# Side-chain swaps in a minibinder against an ESAT-6-like protein

The target is an ESAT-6-like protein from Paenibacillus.

Target sequence: MTGRILISPEQVDQVANQFKLSGEQSQQIVATLTQAIQGMEGQWEGMTKQRFFQQFQEASKEMQLFIQTLNSINQELTAISTKFRTVDQNR

Starting binder sequence: SNKDLKKALRDPEKAMKKLKKFKSILEDSLSDARKDKNGEGLADILEDIIDGKVKDGLELFQEIYDEIEDIVNQ

This is the structural model for those sequences.
């Protein structure tokens, strides 16, 4: 049983940083998908091409919202670790 | 405080739902690309994204969710 319990501000910060890195990787996924669809723009005509572009716009919107959520989580976890470090000075 | 950490668990759940929605949209696009003679290149890229980064991201979020839940339950 090798389960881990995050009990220190440093471990919370490491988890927060993983969300930040995941956001950066997600931006690369969107860039790769964009380049692939743009590379196909000269090959397809009509309604099929319009469907792929519409699906891509929807997927890109969902990924942008996902990235915003990852940044929010990073900020929330960082605030929590700061609270763990900032003990009440009025003992 | 457990209250602040419980609030933080809501945001990983929201992220997981959005990533699952993104996966669903890509799976629909993959199905359409496989039916098109010119779609094999796009289908390969979509498979790599779906089975790679999206799958890994869902597993990562589950692990992070479990770790935060453990902290809350001290």
């Amino acid at each position: 049983m090798t389960g881990r319990i995050l009990i220190s501000p440093e471990q919370v910060d490491q988890v927060a940083n993983q969300f930040k890195l995941s956001g950066e990787q997600s931006q690369q996924i969107v860039a790769t998908l964009t380049q692939a669809i743009q590379g196909m723009e000269g090959q397809w005509e009509g309604m099929t091409k319009q469907r792929f572009f519409q699906q891509f716009q929807e997927a890109s919107k969902e990924m942008q919202l996902f990235i915003q959520t990852l940044n929010s989580i990073n900020q929330e976890l960082t605030a929590i670790s700061t609270k763990f470090r900032t003990v009440d000075q009025n003992r | 405080s457990n209250k602040d950490l419980k609030k933080a668990l809501r945001d990983p759940e929201k992220a997981m739902k959005k990533l699952k929605k993104f996966k669903s949209i890509l799976e629909d696009s993959l199905s359409d690309a496989r039916k098109d003679k010119n779609g094999e290149g796009l289908a390969d890229i979509l498979e790599d994204i779906i089975d790679g980064k999206v799958k890994d991201g869902l597993e990562l979020f589950q692990e992070i969710y479990d770790e935060i839940e453990d902290i809350v339950n001290q």

All structures are modelled, and every effect on binding is predicted from those models rather than measured.

## Trial 1: I71V

Q: What does I71V, in the binder's second helix, do to the starting design?

A: Predicted binding is about the same, so the start remains the current lead. Ile71 has no consistent partner, while the smaller valine meets target Ile7. Binder Leu26 also gains target Leu33, without a clear benefit.

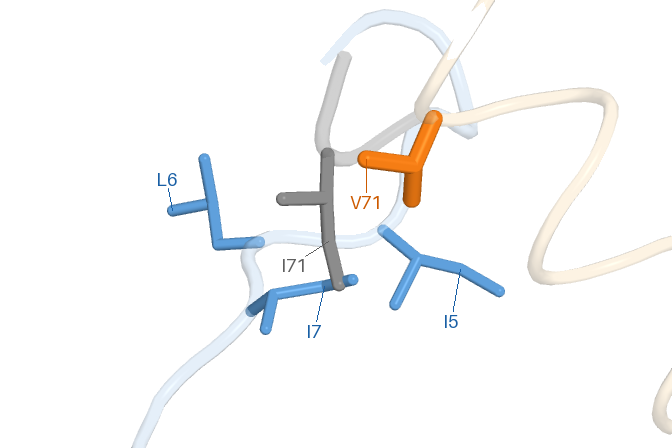
I71V beside target Ile5, Leu6 and Ile7, with the old side chain gray, the new one orange and target residues blue. The close-ups each come from a single predicted structure, whose polar contacts are dashed; the text counts only contacts that most of the models share.

## Trial 2: K18Y

Q: How does K18Y, in the first helix, fare?

A: Predicted binding is far stronger, and this variant becomes the current lead. Lysine and tyrosine both lie against target Leu65 and Phe66. With the partners unchanged, the likely explanation is that an aromatic ring covers this hydrophobic patch better than a flexible, charged chain.

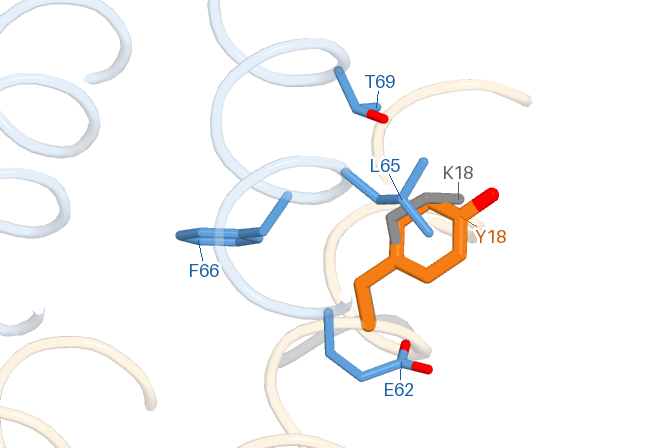
K18Y with target Glu62, Leu65, Phe66 and Thr69.

## Trial 3: D32G and L42E

Q: What follows from pairing D32G in the first helix with L42E in the second?

A: The pair is predicted to bind far worse and is dropped. In the current lead, Asp32 forms a salt bridge with target Arg51, hydrogen-bonds to Gln55 and touches Phe52. Binder Leu42 sits against target Met40, Trp44 and Phe52. The variant cannot be placed reliably, so its contacts are unknown. Glycine may loosen the helix, or glutamate may bring charge into a nonpolar patch.

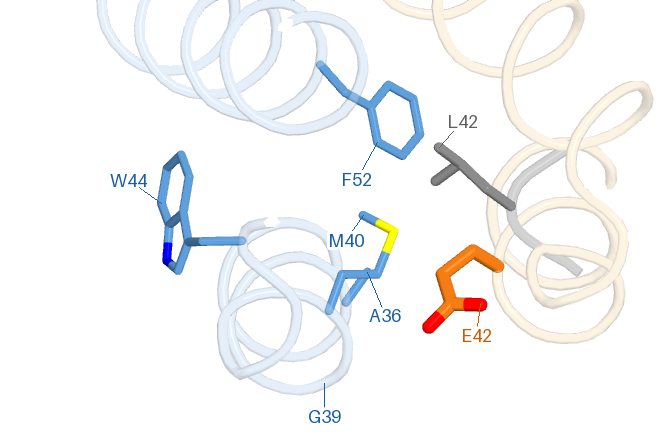
L42E with target Met40, Trp44 and Phe52.

## Trial 4: K7V and Y18S

Q: How do the first-helix swaps K7V and Y18S compare with the current lead?

A: They underperform in silico, and neither is kept. Ser18 retains target Phe66 but loses Leu65, while Val7 gives up lysine's faint contact with target Glu76. Binder Asp32 and Ala33 also leave target Phe52, though binder Ile49 gains target Thr32. Losing the ring is a plausible cause, but the pairing does not isolate it.

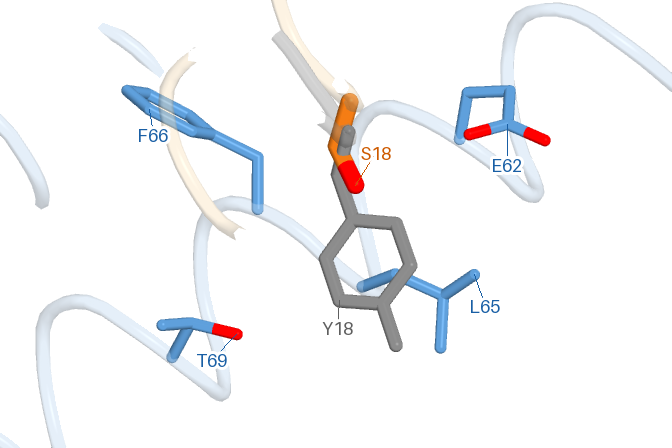
Y18S with target Leu65 and Phe66.

## Trial 5: D11N

Q: What happens when D11N removes a charge from the first helix?

A: The variant is level by the score and is set aside. Asp11 hydrogen-bonds to target Ser72 and touches Ile73, close to the like-charged Glu76. Asparagine keeps Ile73, adds Thr69 and bonds to Glu76 instead, perhaps an even trade.

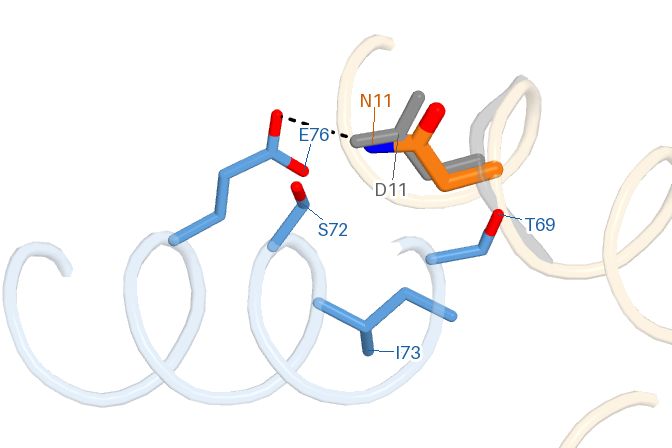
D11N with target Thr69, Ser72, Ile73 and Glu76.

## Trial 6: F61L

Q: What is the effect of F61L in the second helix?

A: It is predicted to bind better and joins the current lead. Phe61 contacts target Phe19, Phe66 and Leu70, whereas leucine keeps only the phenylalanines. The smaller side chain may fit more comfortably between their rings, although the contacts alone do not explain the gain.

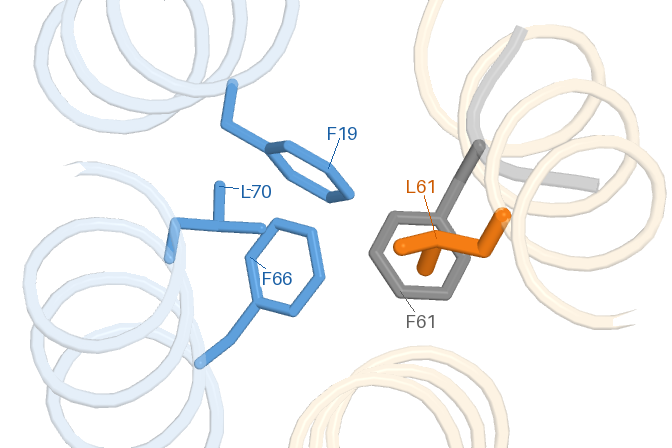
F61L with target Phe19, Phe66 and Leu70.

## Trial 7: L5Y and I64S

Q: How do L5Y in the first helix and I64S in the second perform together?

A: Predicted binding hardly changes, and the current lead stands. Tyr5 loses leucine's contact with target Ile80. Ser64 leaves target Val15, keeps Phe19 and hydrogen-bonds to Gln18, while binder Glu67 picks up target Val15. Gains and losses may cancel.

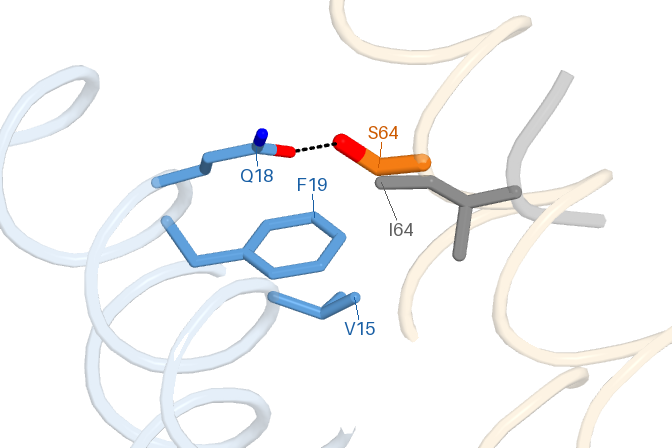
I64S with target Val15, Gln18 and Phe19.

## Trial 8: L5M and L26V

Q: What comes of replacing two first-helix leucines through L5M and L26V?

A: The pair is computed to be neutral and is not retained. Met5 only grazes target Ile80, and the shorter Val26 no longer reaches target Leu33. Both original leucine contacts therefore seem dispensable.

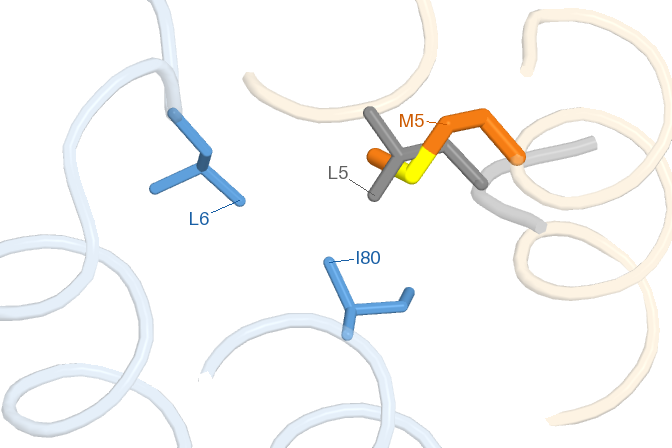
L5M with target Leu6 and Ile80.

## Trial 9: F22R

Q: How does the design respond to F22R in the first helix?

A: Predicted binding is far weaker, so phenylalanine stays. Its ring rests among target Ile29, Leu33, Ala59 and Met63, all nonpolar. The arginine variant yields no trustworthy binding arrangement, probably because this surface offers nothing to compensate a buried charge.

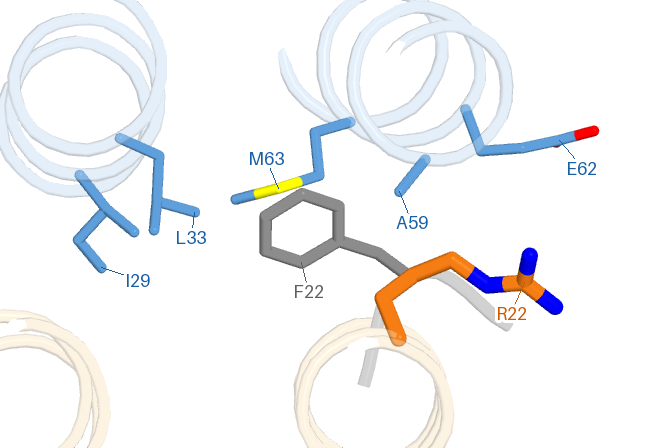
F22R with target Ile29, Leu33, Ala59 and Met63.

## Trial 10: L60R

Q: What does L60R do in the second helix?

A: It performs about equally in silico, and Leu60 stays. Leucine touches target Met1 and Gln18, while arginine merely brushes Gln18. This position may be peripheral enough for a charge to remain in water.

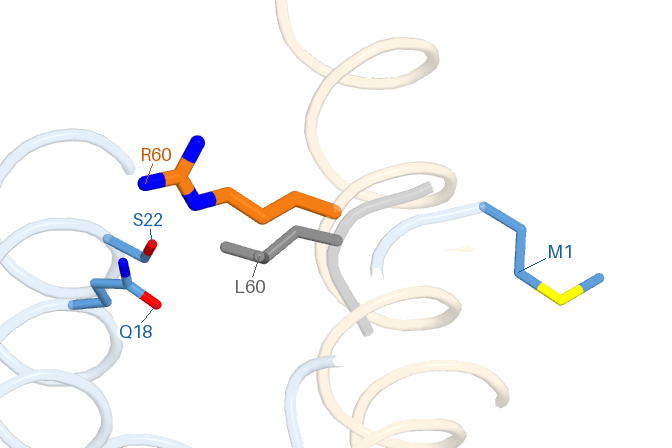
L60R with target Met1, Gln18 and Ser22.

## Trial 11: L19V

Q: What results from shortening a first-helix side chain with L19V?

A: The swap is computed to be unfavorable and is discarded. Both residues contact target Phe66, though binder Ile68 loses target Leu6 elsewhere. Valine, with one carbon fewer, may fill the space beside the ring less completely.

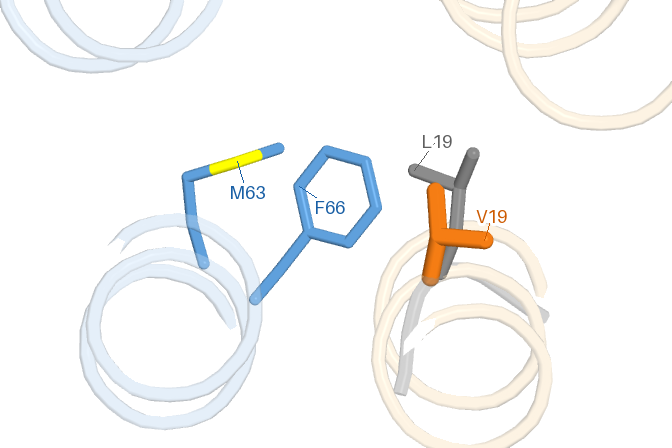
L19V with target Met63 and Phe66.

## Trial 12: A8N

Q: How does adding a polar group to the first helix with A8N turn out?

A: Predicted binding is similar, leaving the current lead in place. Alanine skims target Glu76, and asparagine skims both Glu76 and Ile80, with no firm partner for its amide. Binder Ile71 also loses target Leu6.

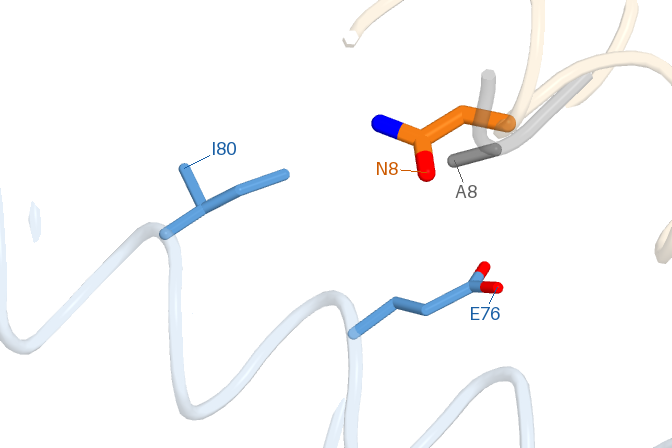
A8N with target Glu76 and Ile80.

## Trial 13: L19I

Q: Where does L19I rank against the current lead?

A: It is comparable by the score and is not adopted. Isoleucine meets target Phe66 as leucine does. Since it branches like valine but matches leucine in size, volume appears to matter more here than branching.

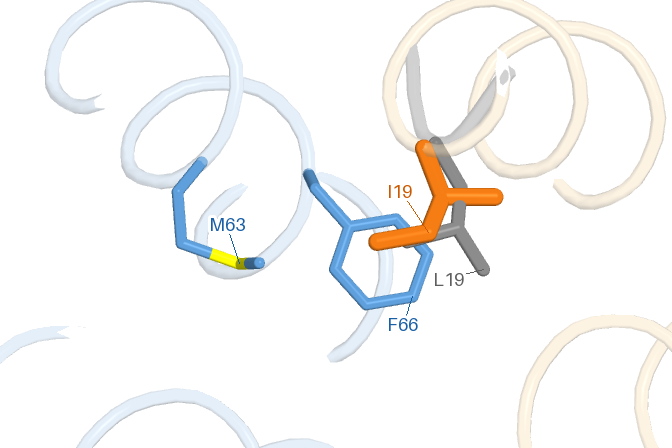
L19I with target Met63 and Phe66.

## Trial 14: P12I

Q: What does P12I change in the first helix?

A: The variant is superior by the score and becomes the current lead. Proline touches target Ile73, and isoleucine reaches Phe19 as well. Binder Lys7 gains a salt bridge to target Glu76, while binder Asp11 loses its hydrogen bond to target Ser72. Added hydrophobic surface and a more regular helix could both contribute.

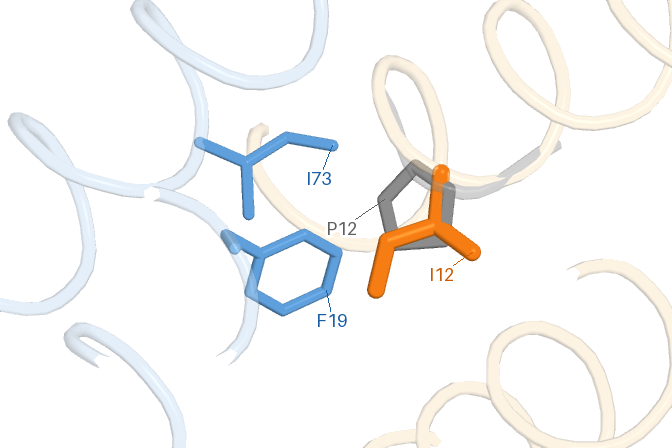
P12I with target Phe19 and Ile73.

## Trial 15: A8V and L42F

Q: What happens when A8V and L42F enlarge a side chain on each helix?

A: The pair outperforms the current lead in silico, and both swaps carry forward. Val8 trades a glancing contact with target Glu76 for packing against Leu77. Phe42 keeps leucine's partners in that lead, target Ile37 and Phe52, and adds Ala36, Met40 and Trp44. Fuller nonpolar packing may outweigh binder Leu5 and Ile12 losing target Ile80 and Ile73, respectively. Neither swap can be credited alone.

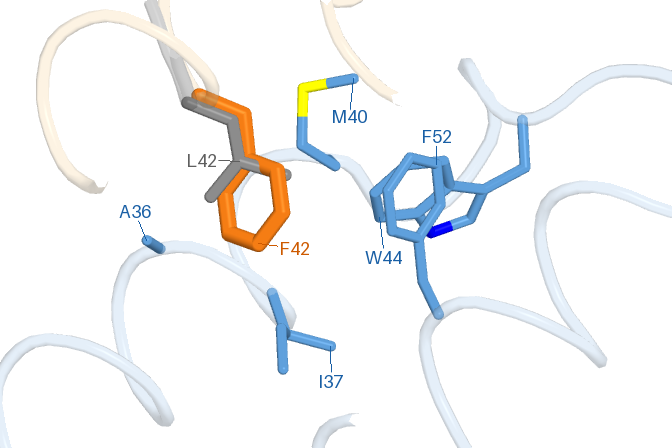
L42F with target Ala36, Ile37, Met40, Trp44 and Phe52.

## Trial 16: S29A and I64T

Q: How do S29A in the first helix and I64T in the second fare?

A: Predicted binding is essentially unchanged, and neither is kept. Ala29 stays on target Phe52 but cannot hydrogen-bond to Gln55. Thr64 retains target Phe19 and loses Val15. New contacts elsewhere, including binder Asp36 with target Thr48, may compensate.

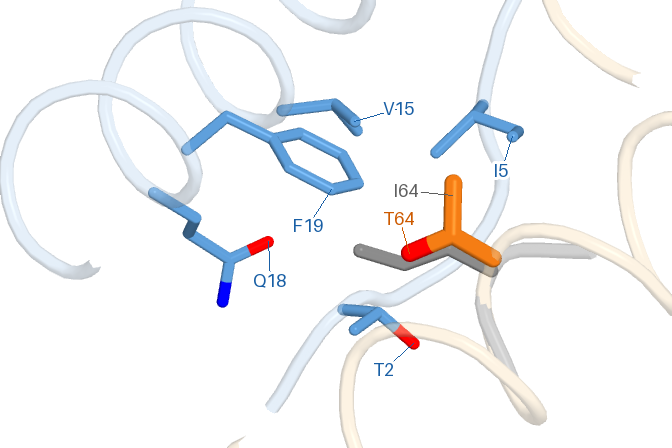
I64T with target Val15, Gln18 and Phe19.

## Trial 17: D11S

Q: What is the result of D11S in the first helix?

A: It roughly ties in silico, so Asp11 remains. Serine keeps target Ile73 and replaces the like-charge approach to Glu76 with a hydrogen bond, while binder Asp32 loses packing with target Arg51. Together with D11N, this suggests that the repulsion costs little.

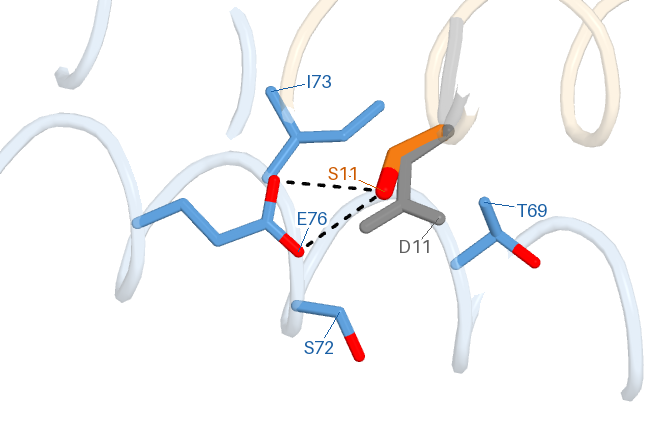
D11S with target Ser72, Ile73 and Glu76.

## Trial 18: S29L

Q: What does the bulkier side chain of S29L bring?

A: The computed effect is negligible, and the swap is left out. Leucine lies against target Phe52 and Gln55 but lacks serine's hydrogen bond. Binder Asp36 gains target Trp44, while binder Asp32 and Ala33 lose contacts, so the bulk may simply displace its neighbors.

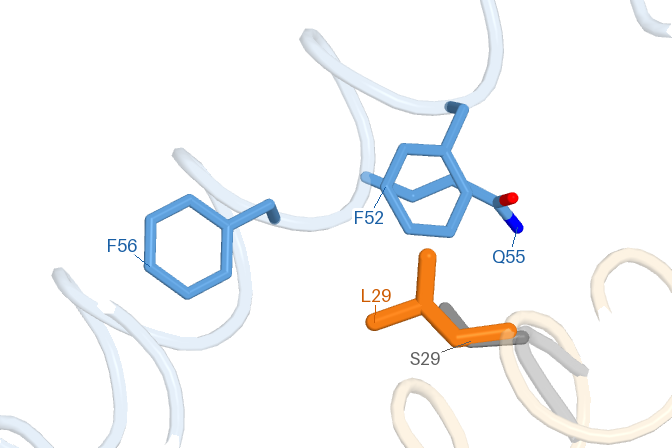
S29L with target Phe52, Gln55 and Phe56.

## The design with A8V, P12I, K18Y, L42F and F61L

The best design overall carries these five swaps and is predicted to bind far better than the start, with a confidently modelled interface.

Final sequence: SNKDLKKVLRDIEKAMKYLKKFKSILEDSLSDARKDKNGEGFADILEDIIDGKVKDGLELLQEIYDEIEDIVNQ

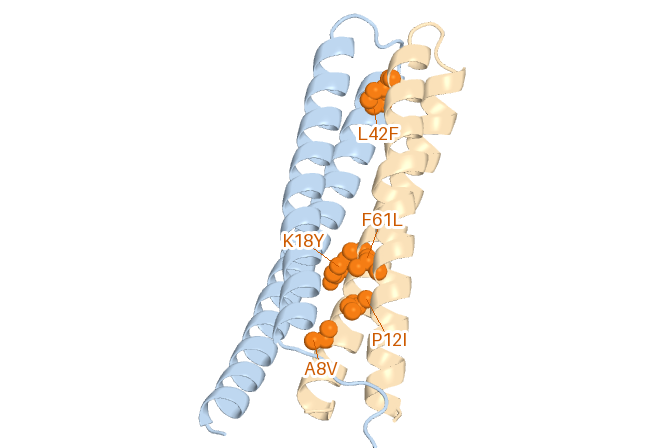
The final complex, with the target pale blue, the binder pale orange and side chains that differ from the start as orange spheres.

## What this target wants from a binder

The predictions favor hydrophobic coverage along the target's helices. Aromatic rings suit binder position 18, against target Leu65 and Phe66, and position 22, among target Ile29, Leu33, Ala59 and Met63. Binder Phe42, beside target Met40, Trp44 and Phe52, is favored in combination with binder Val8. Around target Phe19 and Phe66, medium aliphatic side chains do well: isoleucine at binder position 12, leucine or isoleucine at 19, and leucine rather than phenylalanine at 61.

The models disfavor arginine at 22, valine at 19, and the pairs D32G with L42E and K7V with Y18S. Binder positions 5, 11, 26, 29, 60, 64 and 71 tolerate the swaps tried, and new hydrogen bonds there bring no clear gain. Predicted binding depends more on keeping charge out of the nonpolar patches and matching side-chain size to each one.